# Building a minibinder along a strand of a DUF5615 protein

The most distinctive residue at this site is the threonine that ends the target sequence, just beyond an accessible strand. The target is a DUF5615 domain-containing protein from Cyanophyceae, and the binder is a 74-residue miniprotein.

Target: MKILLDECIDRRLTQEFAPYSHLELETVRSMGWTGIKNGQLLKLVAANFDVFITVDQGMRHEQNLKQFELIIVILKTFSNRLTDLREVVPQIVESLDKAERGKAILISQT

Starting binder: PSISIKPVDMRRDGGRRRTALVLRIPLPEDIDVVIIIPNLRRAEEEIREALREEGASEEVVEEALRLYRSFRSQ

Predicted structure:
Amino acid sequence: MKILLDECIDRRLTQEFAPYSHLELETVRSMGWTGIKNGQLLKLVAANFDVFITVDQGMRHEQNLKQFELIIVILKTFSNRLTDLREVVPQIVESLDKAERGKAILISQT
Amino acid sequence: PSISIKPVDMRRDGGRRRTALVLRIPLPEDIDVVIIIPNLRRAEEEIREALREEGASEEVVEEALRLYRSFRSQ
């Protein structure tokens, strides 16, 4: 399962996925896709990846999510710092086990 | 798909593990909400606030609270 981390996510978060050998991670920065707008970005991601992970909560309102055939994971943690993001990695992985393409998963840490 | 609830272990500052509750709530328009509740003393308030913020109907909020109360009573 190929996962792309959005450009605003600390790339060190990829290390937290190391225990999950069935997951392959890349970042928007490592792909050279920084600065591409959401609609155009999602087309590129859907062609190359299974999952897109972002902290952009506005992504839930992106029209026609189903049309992209992509699993979108939106993280709503206390902060976007690595220490807070790493806390939810187990829940990201578990949520992906039953995820459906064209659906969004909002992970909210209260 | 139905609402589900389960306990999970989480790390916090200083590497200490804490038990939290995770609720998964399917919403209309192809959105699943996964709520992680680390403080059970305010769990009902946290569930209500998080779901309302994401646009859940009051019927969904009340169903989530009924599930939480049932889980807590075990």

The binder's third strand pairs with the target's, with backbone hydrogen bonds running from binder Asp30, Asp32, Val34 and Ile36 to target Ala104, Leu106, Ser108 and Thr110. The binder's helix lies alongside, reaching target Arg60 and Lys76. All structures here are computed, as is every verdict on whether a substitution strengthens, weakens or maintains binding; nothing is measured.

## Around the target's Glu87 and Thr110

Step 1 is Arg12Thr, which is predicted to be harmless. Arg12, on the binder's first strand, only grazes target Glu87, as does threonine, so there is apparently little to lose. The starting design remains the running best.

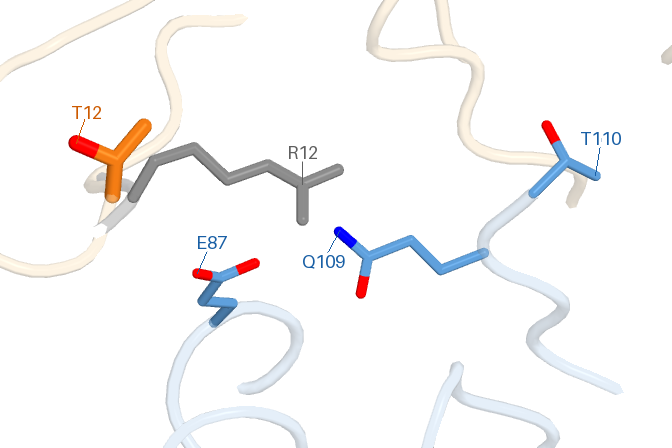
Arg12Thr near target Glu87, Gln109 and Thr110, with the old side chain gray, the new one orange and target residues blue. Here and below, any dashes link polar atoms that lie close in one sampled model; only those that persist from model to model count as bonds in the text.

Step 2, Glu46Asn in the binder's helix, leaves predicted binding about level. Asparagine rests against target Thr110, which glutamate only brushes, and binder Asp30 picks up a salt bridge to target Lys66. The extra contacts bring no clear benefit, and the substitution is dropped.

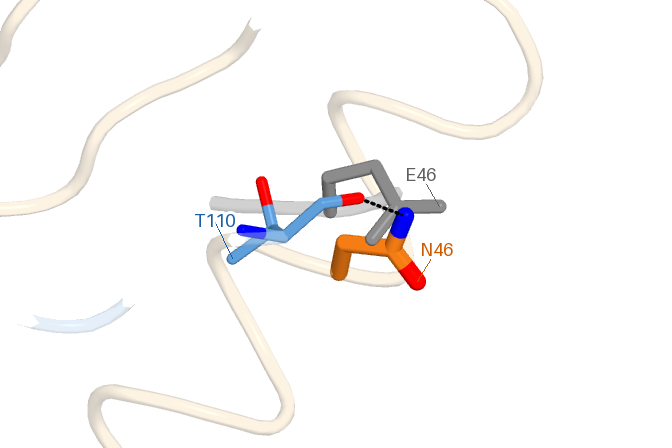
Glu46Asn beside target Thr110.

## The paired strands and their ends

Step 3 combines Asp30Ile and Ile31Val, and the result is a large predicted loss. In the running best, loop residue Asp30 lies against target Lys103 and forms a backbone hydrogen bond with Ala104, while Ile31 leans on target Arg60. The variant cannot be placed reliably on the target and is discarded. Isoleucine may suit a lysine-flanked loop poorly, or valine may be too short, but the two effects cannot be separated.

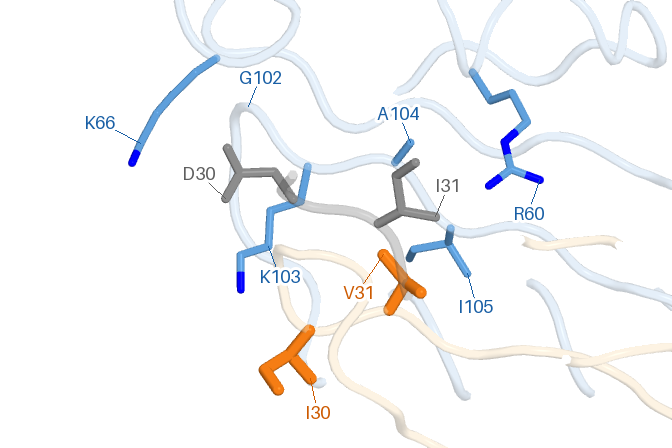
Asp30Ile and Ile31Val laid onto the earlier design's pose, near target Arg60, Lys66, Lys103 and Ala104.

Step 4 pairs Arg24Gln with Glu46Gln, for no real predicted change. Position 24, on the binder's second strand, skims target Lys98 with either side chain. Gln46 settles against target Thr110 while binder Pro38 loses its contact there. Neither substitution is kept.

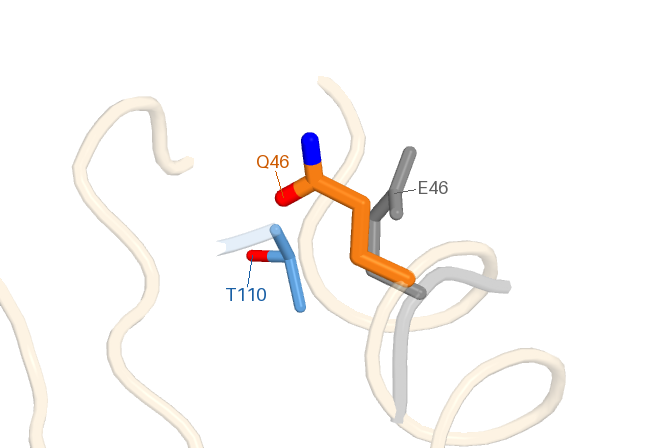
Glu46Gln next to target Thr110.

Step 5, Pro38Arg, brings a predicted gain. Proline, in the loop after the binder's third strand, simply rests against target Thr110. Arginine forms a salt bridge with target Glu87, lies along Gln109 and hydrogen-bonds to the Thr110 backbone. Its length and positive charge plausibly let it reach partners that proline cannot. Elsewhere, binder Arg24 hydrogen-bonds to target Ser95, and binder Asp30 pairs with target Lys66. This becomes the running best.

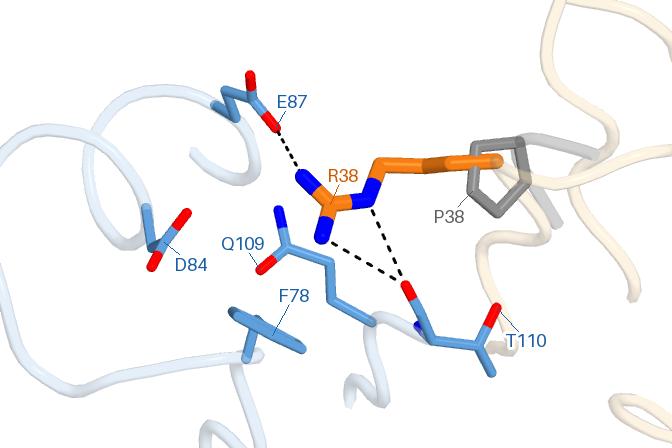
Pro38Arg among target Phe78, Asp84, Glu87, Gln109 and Thr110.

## The binder's helix and neighboring strands

In step 6, Arg24Gln and Glu53Asp together are predicted to be harmless. Gln24 gives up the hydrogen bond to target Ser95, while the shorter Asp53, in the helix, still forms a salt bridge with target Lys76. Binder Asp32 gains a bridge to target Lys103, and binder Val33 slips off target Leu106. With no net advantage, the pair is set aside.

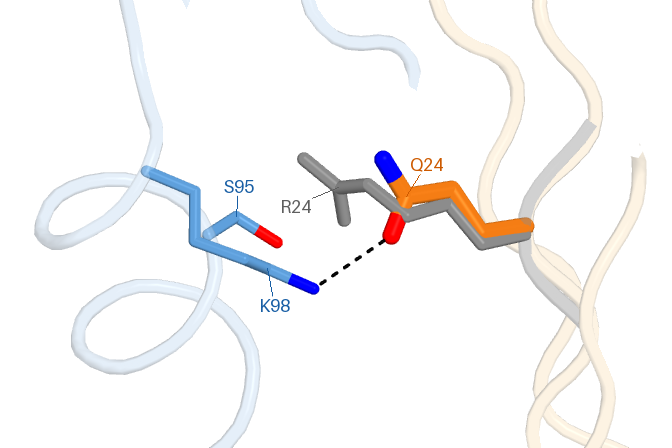
Arg24Gln near target Ser95 and Lys98.

Step 7 is Glu54Gln, and predicted binding holds steady. The helix glutamate forms salt bridges with target Arg60 and Lys76. Glutamine loses these but hydrogen-bonds to Arg60, retaining the backbone hydrogen bond to that residue and the packing against Arg60 and Leu106. Shape and hydrogen bonding may therefore matter more than charge here. Glu54 stays.

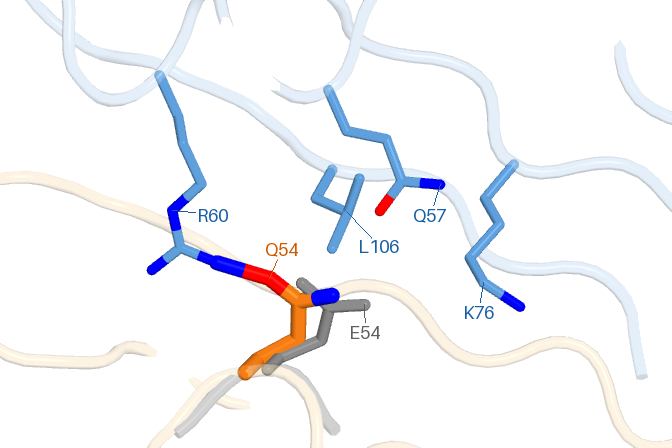
Glu54Gln with target Gln57, Arg60, Lys76 and Leu106.

Ile35Val, in step 8, makes no appreciable predicted difference. Both side chains on the binder's third strand only graze target Ser108 and Thr110, so the missing carbon probably does little at the interface. Binder Arg24 also loses its bond to target Ser95, at no evident cost. Ile35 is retained.

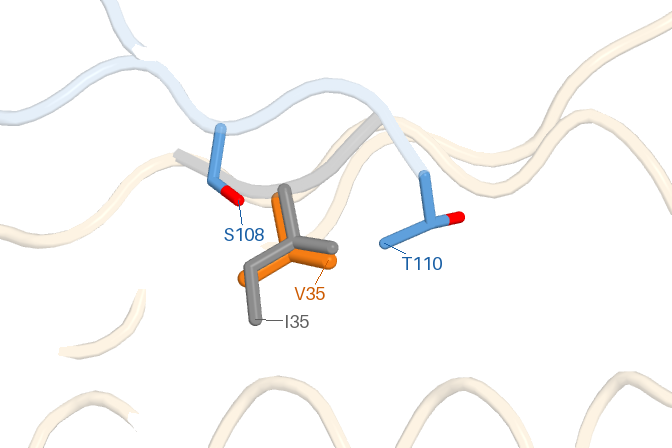
Ile35Val near target Ser108 and Thr110.

Step 9, Ala50Val, is predicted to be helpful. From the binder's helix, alanine hardly reaches target Ser108, whereas valine sits against it, probably filling spare room. Binder Ile36 also meets target Ile107, and binder Asp32 bridges to target Lys103. The gain comes even though binder Val33 leaves target Leu106 and binder Glu54 loses its bridge to target Lys76. Val50 joins Arg38 in the running best.

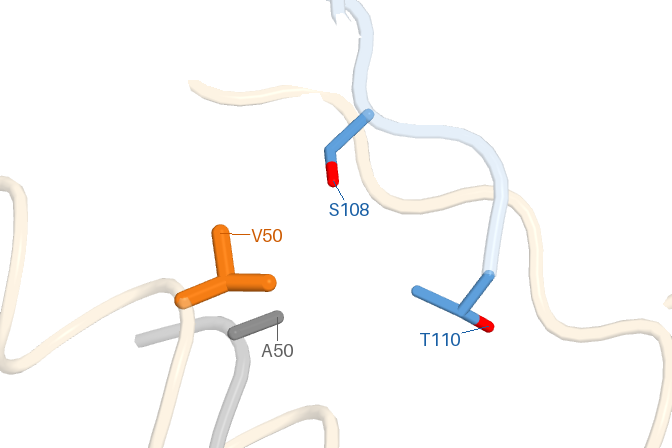
Ala50Val beside target Ser108 and Thr110.

## Both ends of the strand pairing

Step 10 combines Ile31Leu with Glu46Leu and yields a predicted gain. By now Ile31 only brushes target Arg60 and Ala104, while leucine, branching farther from the backbone, nestles against Ala104. Position 46 touches target Thr110 both before and after. Binder Arg38 trades target Gln109 for Phe78, and binder Glu54 regains target Lys76. Closer nonpolar packing is a reasonable explanation, though neither substitution is tested alone. Both enter the running best.

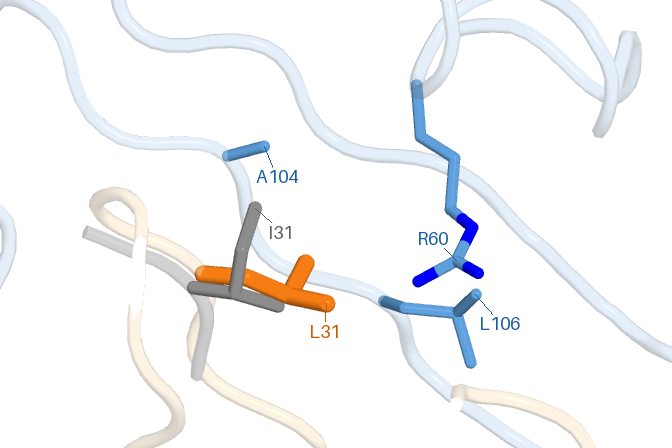
Ile31Leu with target Arg60, Ala104 and Leu106.

## Charged positions around the interface

Step 11, Lys6Arg, is predicted to be neutral. Either side chain reaches from the binder's first strand to form a salt bridge with target Glu94, so the chemistry hardly changes. Lys6 stays.

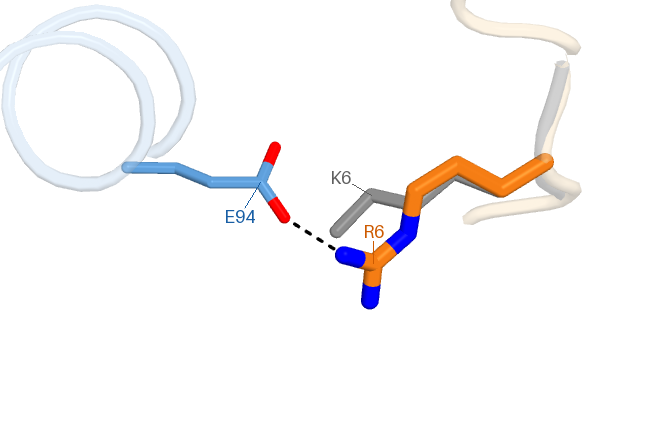
Lys6Arg facing target Glu94.

With Asp32Thr in step 12, predicted binding is again about the same. Threonine loses the salt bridge to target Lys103 but keeps the backbone hydrogen bonds to Ala104 and Leu106, suggesting that the strand pairing counts for more than the charge. New contacts from binder Arg24 to target Gln91 and Ser95 may also compensate. The substitution is not adopted.

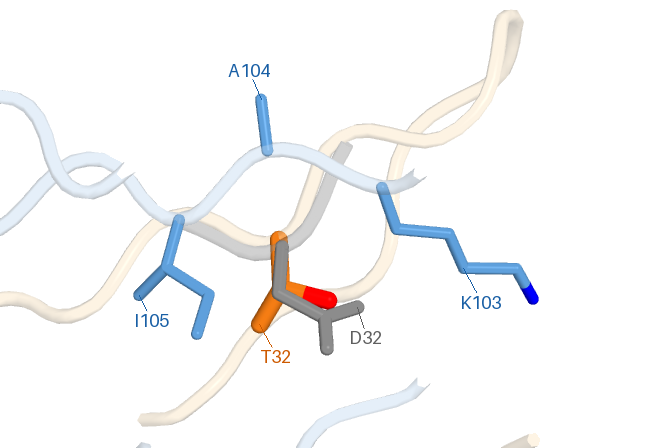
Asp32Thr alongside target Lys103, Ala104 and Ile105.

Step 13, Asp9Ser, produces neither a predicted gain nor a loss. This position on the binder's first strand has no lasting contact with the target in either form, and the running best is unchanged.

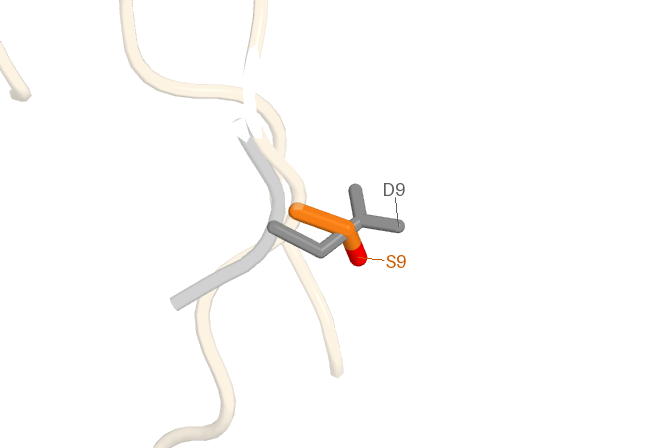
Asp9Ser, with no target residue close enough to be drawn.

Step 14 introduces Glu53Pro, which is predicted to be harmless. The salt bridge to target Lys76 disappears, and proline only skims target Arg60. Binder Leu31 and Val33 gain contacts with target Arg60 and Leu106 respectively, while binder Arg24 approaches the like-charged target Lys98. Proline usually strains a helix, and the contacts do not explain its tolerance here. Glu53 stays.

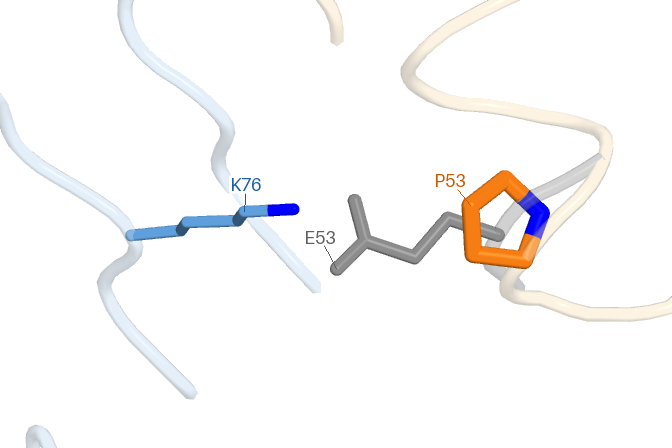
Glu53Pro near target Lys76.

In step 15, Lys6Glu leaves predicted binding essentially unchanged. The salt bridge to target Glu94 gives way to neighboring negative charges, while binder Arg24 gains hydrogen bonds to target Gln91 and Ser95. Since lysine, arginine and glutamate all fare alike, this charge pair probably contributes little. The reversal is not kept.

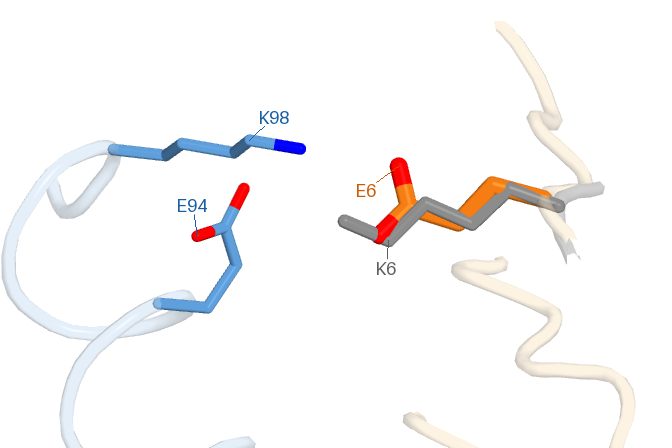
Lys6Glu near target Glu94 and Lys98.

Step 16 joins Asp32Thr to Leu46Ser, with no clear predicted effect. Thr32 again keeps the backbone pairing without the bridge to target Lys103, and Ser46 still touches target Thr110. Binder Arg24 now engages target Gln91 and Glu94. Leucine thus seems dispensable at 46, which hints, without proving it, that Leu31 matters more in step 10. The running best stands.

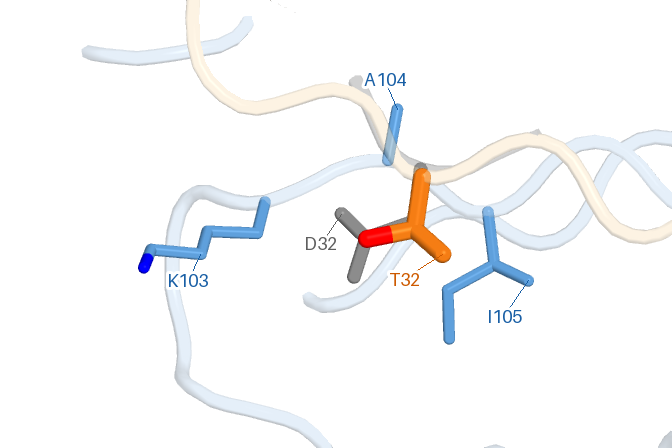
Asp32Thr next to target Lys103, Ala104 and Ile105.

## The whole interface

The overall best is the step 10 design, carrying Ile31Leu, Pro38Arg, Glu46Leu and Ala50Val. It shows a large predicted gain over the start, and its interface is modelled with confidence.

Final binder: PSISIKPVDMRRDGGRRRTALVLRIPLPEDLDVVIIIRNLRRAEELIREVLREEGASEEVVEEALRLYRSFRSQ

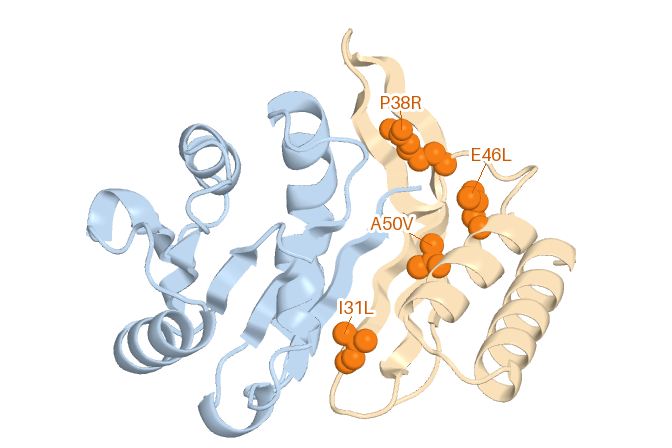
The final complex, with the target pale blue, the binder pale orange and side chains that differ from the start as orange spheres.

The predictions favor a binder that pairs its backbone with target Ala104 through Thr110. Nonpolar binder Val34 and Ile36 support that pairing against target Ile107, Val88 and Gln91, although neither is varied here. The clearest side-chain preferences are a long, positive arginine at binder position 38, reaching target Glu87 and Phe78, and a compact valine at 50, against target Ser108. Leucine at 31, against target Ala104, is favored with less certainty.

Binder position 46 accepts polar or nonpolar residues, and 54 takes glutamate or glutamine beside target Arg60. The salt bridges from binder positions 6, 32 and 53 each look dispensable, so there is little reason to design around them. The combination to avoid is isoleucine at 30 with valine at 31, where the strand pairing begins.